A nanobody against a Staphylococcus DUF1798 protein

The surface this nanobody covers is mostly one face of a helix, charged at one end and more neutral at the other, together with the loop that follows it. It belongs to a DUF1798 domain-containing protein from Staphylococcus, and the sequence shown may be just one domain. All structures and effects on binding described here come from a structure prediction model, and none from a laboratory experiment.

Target: MDTMLINDLINELHTIEDRYNIVKNSETNYDFYEVVYPYSQAIDTKLENLIKLKPQIIQLSYMNANKFDLLIKSYKELSVDCHFYRTSKKLFNEKLKAVNYDLNYIYQTIEG

Starting nanobody: EVQLVESGGGLVQAGGSLRLSCVASGITLSLNSIAWYRQPPGNERDWVATIDRYATKYADSVKGRFTVSRDNAKNTLYLQMNSLEPEDTATYYCWDARNDIWGQGTLVTVSS

Computed backbone of the complex, before any changes:
Amino acid sequence: MDTMLINDLINELHTIEDRYNIVKNSETNYDFYEVVYPYSQAIDTKLENLIKLKPQIIQLSYMNANKFDLLIKSYKELSVDCHFYRTSKKLFNEKLKAVNYDLNYIYQTIEG
Amino acid sequence: EVQLVESGGGLVQAGGSLRLSCVASGITLSLNSIAWYRQPPGNERDWVATIDRYATKYADSVKGRFTVSRDNAKNTLYLQMNSLEPEDTATYYCWDARNDIWGQGTLVTVSS
């Protein structure tokens, strides 16, 4: 199973978090067509590769099909929502923590 | 310890150019989102520009005049400021969004 993809997605959460912190500190949104859309498309491509691993991932003891589908949905939402000042700090941070936890679980379980 | 140290500030006439540097230690700049801010005398800090691994973003007031760049080998961020105006007079700071760390600032004074 390709742990490099999982690790890349974990590391990419840092960019997502950084962009959100910048948005909240600057009170200025990113441009949708110049920045958000190309970024979300790049993330979607990475997630399509993760989806190919779904049959193996959902066999892990903590995972199932519903948890995996939520992980994908949540990651997609983060990749867009981090660019906007209106995004709730509480809801964004809760979703970020949940996605980070799930990806680290998958990574550590495969490595270990 | 993460540290950011700005330099390159000084006195310059309107229409002139100046290049600021932000040297980072304790982080790898290519992995973090870094921003330039400025604080005009007697005013709040205003966001100027941001760079991350994918994109740069500029405040409308500096677009076309200022350019952010990065030298990963020197772990240094640059702000090239062209066509300077008296309104650009401020203390300029770099900010690491991930660690919420500010440099000490470098003063830019633009005379008419």

Residues are numbered sequentially along each chain, with no antibody numbering scheme. At the start, the nanobody's CDR loops meet the target's Glu12, Asp18, Arg19 and Ile22, while its framework reaches the target's Asn25 and Ser26. Each round mutates the working design, meaning the best so far, and is compared with it.

Round 1. What does S33D, in CDR1, do to binding?

Prediction: Affinity decreases sharply in the model. The nanobody's Ser33 rests against the target's Asp18 and hydrogen-bonds to it through the backbone. With aspartate here, no reliable complex emerges. The larger side chain may crowd the site, and its negative charge could add repulsion. Ser33 stays.

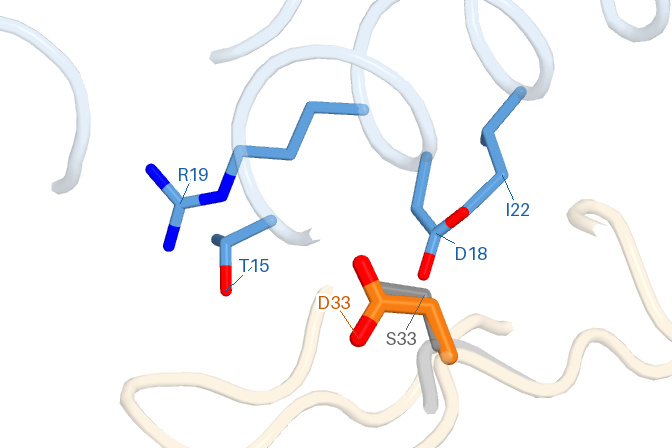
S33D near the target's Asp18 and Ile22, with the old side chain in gray, the new one in orange and target residues in blue. Dashes in these pictures mark polar contacts in a single prediction; some don't hold up in repeat predictions, and the text doesn't count them.

Round 2. How does S33R fare at the same position?

Prediction: The variant is far less likely to bind, by the model. Arginine could in principle pair with the target's Asp18, but the nanobody finds no dependable placement. Since both charges fare badly, lack of room is a likelier explanation than charge alone. The mutation is dropped.

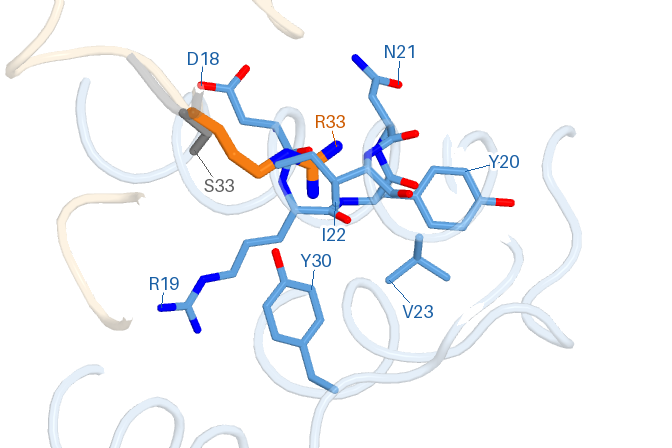
S33R laid onto the earlier design's pose, among the target's Asp18, Arg19 and Ile22.

Round 3. What about S33Y?

Prediction: Tyrosine is predicted to diminish binding severely. The serine's fit against the target's Asp18 again gives way to an uncertain complex. An uncharged ring presumably runs into the same shortage of space, and the working design is unchanged.

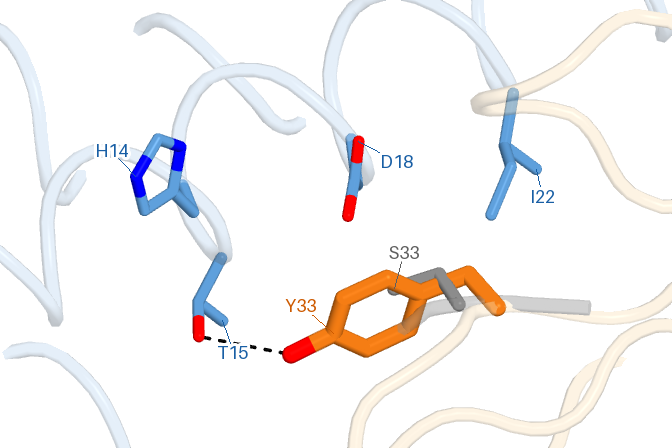
S33Y with the target's His14, Thr15, Asp18 and Ile22.

Round 4. What follows from S33G?

Prediction: The model finds this nanobody more likely to bind. Gly33 gives up the serine's packing on the target's Asp18 but keeps the backbone hydrogen bond, which needs no side chain. The nanobody's framework residue Trp47 also gains contact with the target's Thr28. Removing the side chain may let the two surfaces settle together more comfortably. S33G joins the working design.

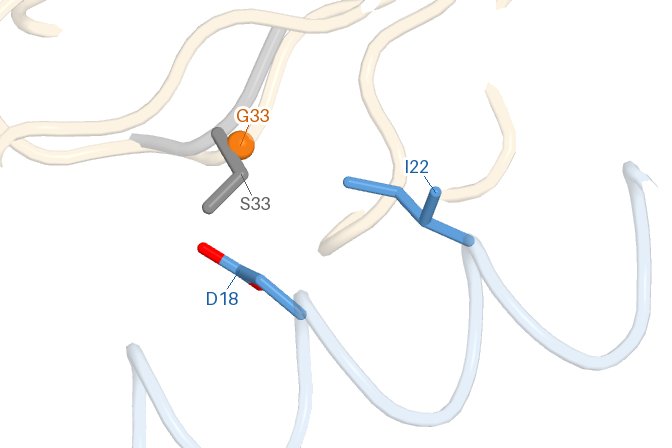
S33G beside the target's Asp18 and Ile22.

Round 5. Does N32R, next door in CDR1, change the picture?

Prediction: Computed affinity stays about level. The nanobody's Asn32 only grazes the target's Asp18, and arginine does the same, forming no salt bridge. Merely being near an opposite charge seems to bring little. Asn32 is retained.

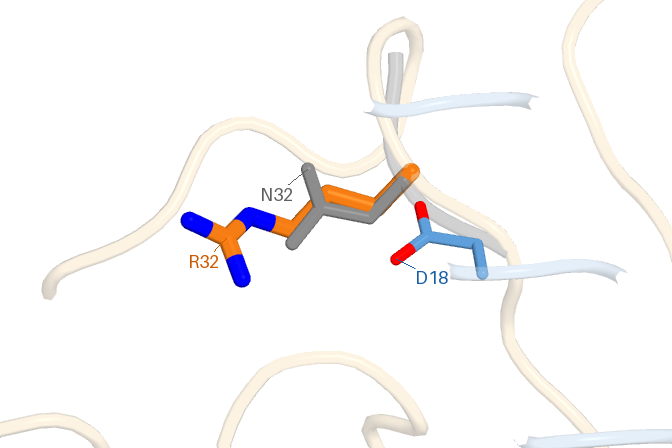
N32R and the target's Asp18.

Round 6. What is the effect of I34M, also in CDR1?

Prediction: This mutation is predicted to boost binding. Neither isoleucine nor methionine makes lasting contact with the target, so the contacts do not explain the gain. An effect on the nanobody's own packing is possible but unproven. I34M is carried forward.

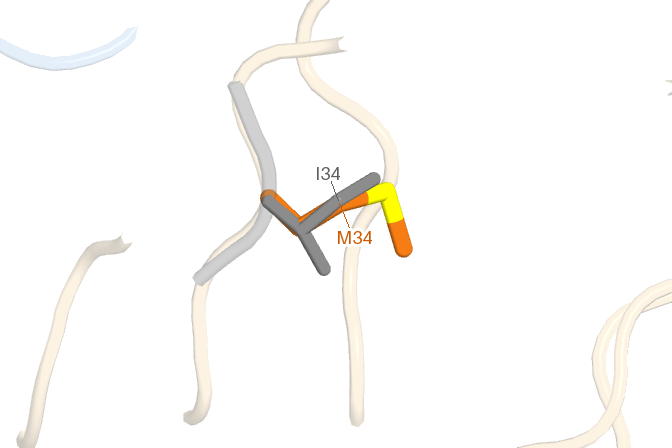
I34M, with no target residue close enough to be drawn.

Round 7. How does the design respond to N99D in CDR3?

Prediction: It is about as likely to bind as before, by the model. Position 99 of the nanobody stays clear of the target as either asparagine or aspartate, so the new charge apparently has little to attract or repel. The mutation is not kept.

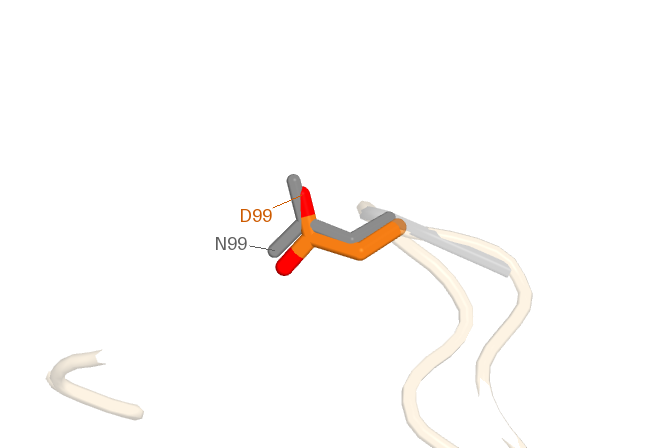
N99D, with no target residue within drawing range.

Round 8. What happens with D52N/Y54M in CDR2?

Prediction: Predicted affinity decreases steeply. In the working design, Asp52 forms a salt bridge with the target's Arg19, while Tyr54 hydrogen-bonds to the target's Glu12 and lies against its Glu12, Thr15 and Tyr39. Asparagine lacks the charge, methionine lacks the ring and hydroxyl, and the model cannot place the variant with confidence. Either loss could be responsible, and both mutations are discarded.

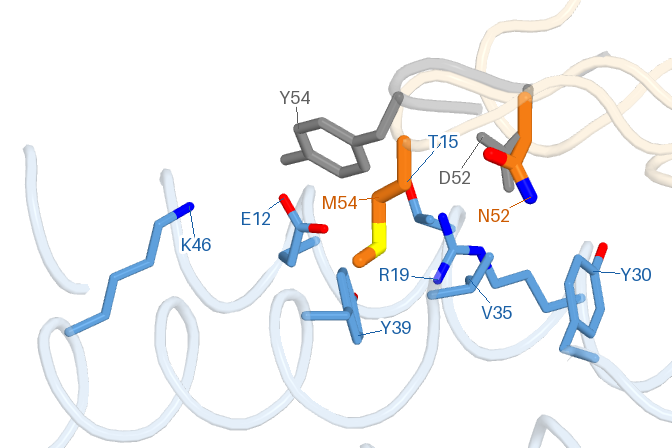
D52N/Y54M laid onto the earlier design's pose, near the target's Glu12, Thr15, Arg19 and Tyr39.

Round 9. Where does R53F/Y54E, in the same loop, lead?

Prediction: The pair is predicted to diminish binding greatly. The nanobody's Arg53 forms a salt bridge with the target's Glu12, whereas Phe53 just brushes the target's Thr15. Glu54 loses the tyrosine's contacts and brings a negative charge close to that same Glu12. It does pair with the target's Arg19, and the nanobody's Asp52 gains a hydrogen bond to the target's Tyr30, but these evidently fall short. Trading attraction for repulsion at Glu12 is a plausible cause, though the mutations cannot be judged separately. Neither is adopted.

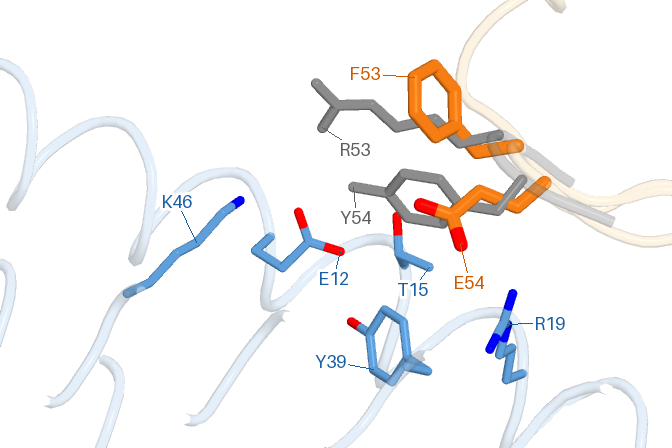
R53F/Y54E with the target's Glu12, Thr15, Arg19 and Tyr39.

Round 10. What does W95G/R98L do in CDR3?

Prediction: By the model, the variant is much less likely to bind. The nanobody's Trp95 covers the target's Asn21, Ile22 and Asn25, and its Arg98 lies along the target's His14 and Asp18, forming a salt bridge with the latter. With both replaced, no convincing complex remains. A broad ring and a charge disappear together, so this round cannot apportion the loss. The working design stands.

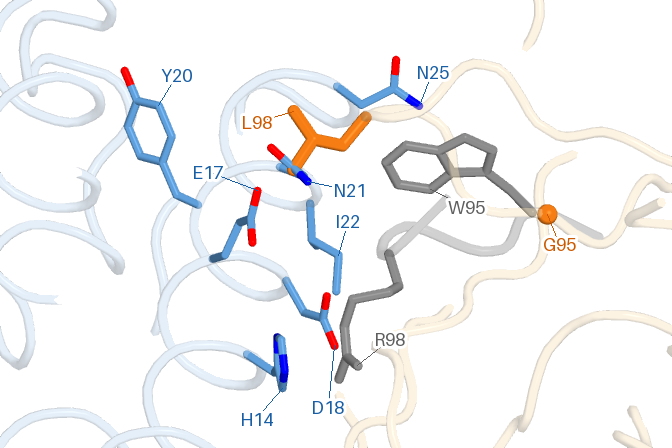
W95G/R98L laid onto the earlier design's pose, facing the target's His14, Asp18, Asn21, Ile22 and Asn25.

Round 11. How does R98G fare on its own?

Prediction: Modelled affinity decreases by a wide margin. Gly98 scarcely reaches the target's Asp18, and both the salt bridge and the packing on the target's His14 are gone. Changing this position alone is enough for a large loss, probably because arginine supplies reach and positive charge at once. Arg98 stays.

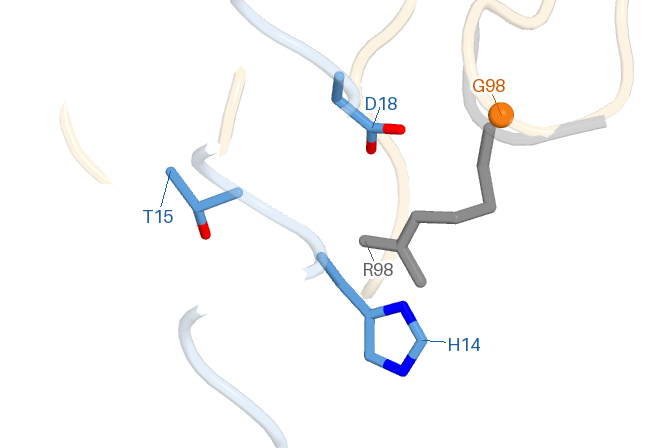
R98G near the target's His14, Thr15 and Asp18.

Round 12. What is the result of W95M?

Prediction: Methionine is predicted to diminish binding. It keeps contact with the target's Asn25 but leaves Asn21 and Ile22. The nanobody's Tyr37 also loses its hydrogen bonds to the target's Asn25 and the backbone of Ser26, although its Ala97 and Arg98 add contacts with the target's Asp18. A slender chain seems unable to fill the space as the broad ring does. The mutation is set aside.

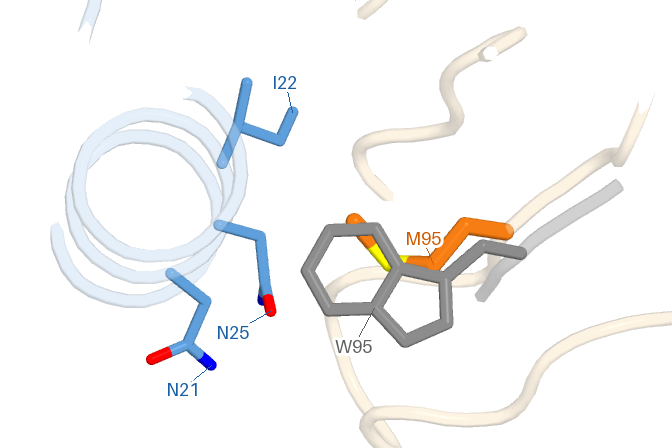
W95M against the target's Asn21, Ile22 and Asn25.

Round 13. And W95F?

Prediction: The nanobody becomes less likely to bind, by the model. Phe95 packs on the target's Ile22 and Asn25 but misses Asn21. The nanobody's Tyr37 again loses its bonds to the target's Asn25 and Ser26, and its Trp47 leaves the target's Thr28. New contacts appear, from the nanobody's Ala35 and Tyr37 to the target's Ile22 and from its Lys57 to the target's Glu34, without making up the difference. Both substitutions suggest that tryptophan's full size helps hold the neighbouring framework in position. Trp95 remains.

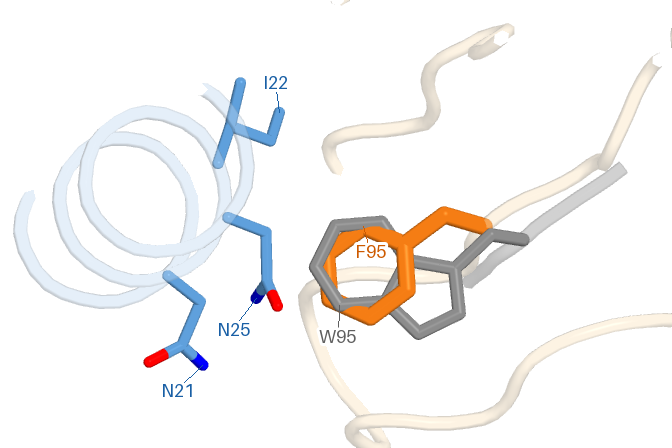
W95F against the target's Asn21, Ile22 and Asn25.

Round 14. What comes of L31N/A55V, spanning CDR1 and CDR2?

Prediction: Predicted affinity increases. The nanobody's position 31 only skims the target's Asp18, before and after. At position 55, alanine hardly touches the target's Arg19, while valine packs on the target's Val35. This hydrophobic contact is a reasonable explanation, but neither mutation is tested alone, so the credit belongs to the pair. Both enter the working design.

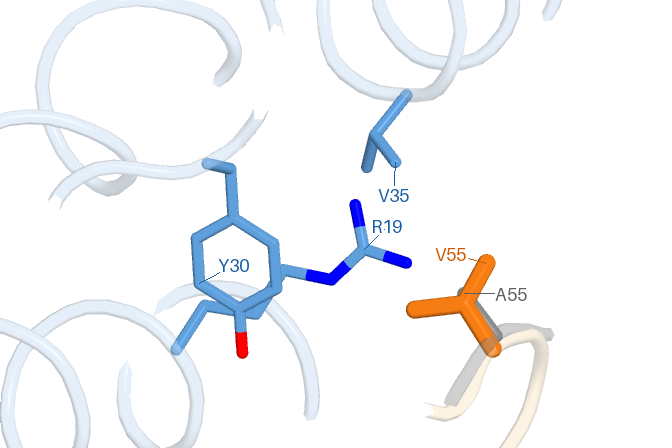
A55V with the target's Arg19, Tyr30 and Val35.

Round 15. What does G33T do, back in CDR1?

Prediction: Threonine is predicted to diminish binding heavily. In place of glycine's backbone bond, Thr33 hydrogen-bonds to the target's Asp18 and packs on its Asp18 and Ile22. Farther off, the nanobody's Tyr37 loses its bonds to the backbone of the target's Asn25 and Ser26, and its Trp47 loses the target's Thr28. The branched side chain may act as a wedge, adding local contact while shifting the framework away. Gly33 is kept.

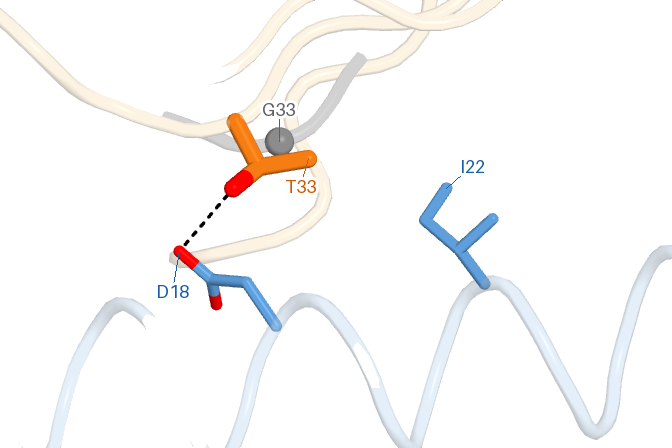
G33T beside the target's Asp18 and Ile22.

Round 16. How does G33Q compare?

Prediction: Computed affinity decreases drastically. Where glycine bonds to the target's Asp18, glutamine leaves the model without a trustworthy arrangement. Even a flexible, neutral side chain appears too large here, in keeping with the other substitutions at this position. The working design is unchanged.

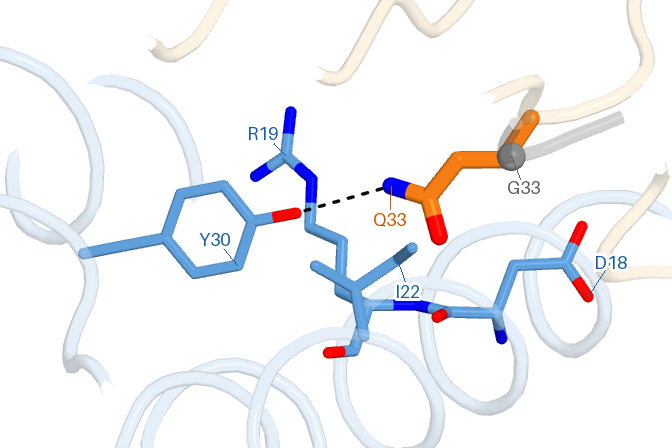
G33Q among the target's Asp18, Arg19, Ile22 and Tyr30.

Round 17. What does V55I do in CDR2?

Prediction: The model shows essentially no change in the likelihood of binding. Ile55 keeps valine's contact with the target's Val35 and extends to its Arg19 and Tyr30, but the nanobody's Lys57 loses a hydrogen bond to the target's Thr28. The gain and loss may simply cancel. Val55 stays.

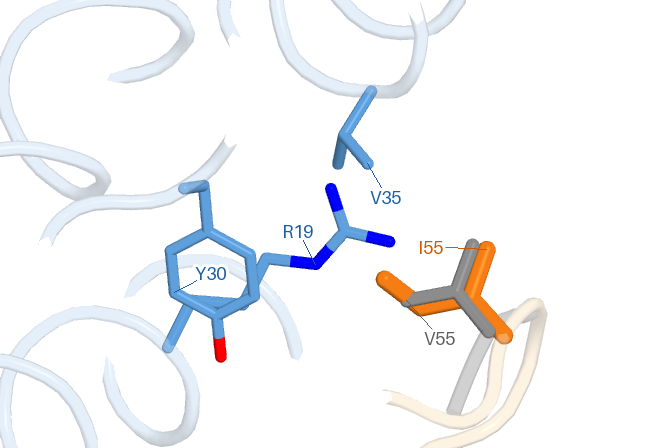
V55I with the target's Arg19, Tyr30 and Val35.

The best design overall is the one from round 14, carrying L31N/S33G/I34M/A55V. By the model, it is far more likely to bind than the starting nanobody, and its interface is predicted with confidence.

Final nanobody: EVQLVESGGGLVQAGGSLRLSCVASGITLSNNGMAWYRQPPGNERDWVATIDRYVTKYADSVKGRFTVSRDNAKNTLYLQMNSLEPEDTATYYCWDARNDIWGQGTLVTVSS

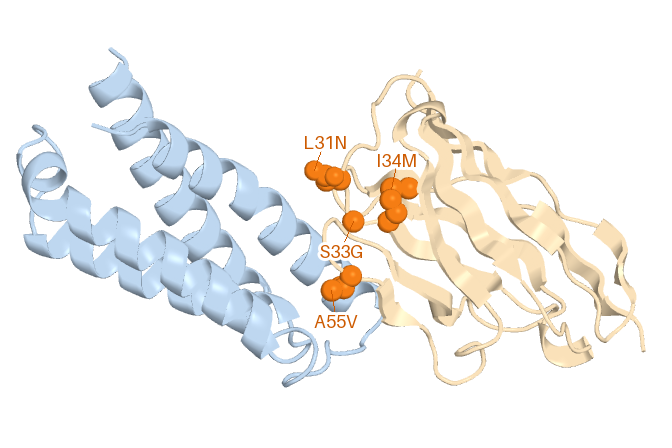
The whole final complex, with the target in pale blue, the nanobody in pale orange and the side chains that differ from the start as orange spheres.

The predictions favor a binder that matches the charges along the target's helix: Arg53 for the target's Glu12, Asp52 for its Arg19 and Arg98 for its Asp18, with the ring and hydroxyl of the nanobody's Tyr54 also engaging Glu12. Of these, only Arg98 is tested alone. Over the target's Asn21, Ile22 and Asn25, they favor tryptophan at nanobody position 95. Nearby, the nanobody's Thr50 and Ala97 pack on the target's Ile22, and its Tyr37, Trp47 and Lys57 hold the end of the helix and the following loop.

At nanobody position 33, the model prefers glycine, bonding to the target's Asp18 through the backbone. Valine and isoleucine serve about equally at position 55, against the target's Val35, and methionine is favored at 34 for reasons the contacts do not reveal. Adding charge at 32 or 99 brings no predicted benefit. The changes to avoid, on these predictions, are anything larger than serine at 33, a smaller side chain at 95, loss of the arginine at 98 and, less certainly, swaps that strip CDR2 of its charge pairs and tyrosine or put an acid beside the target's Glu12.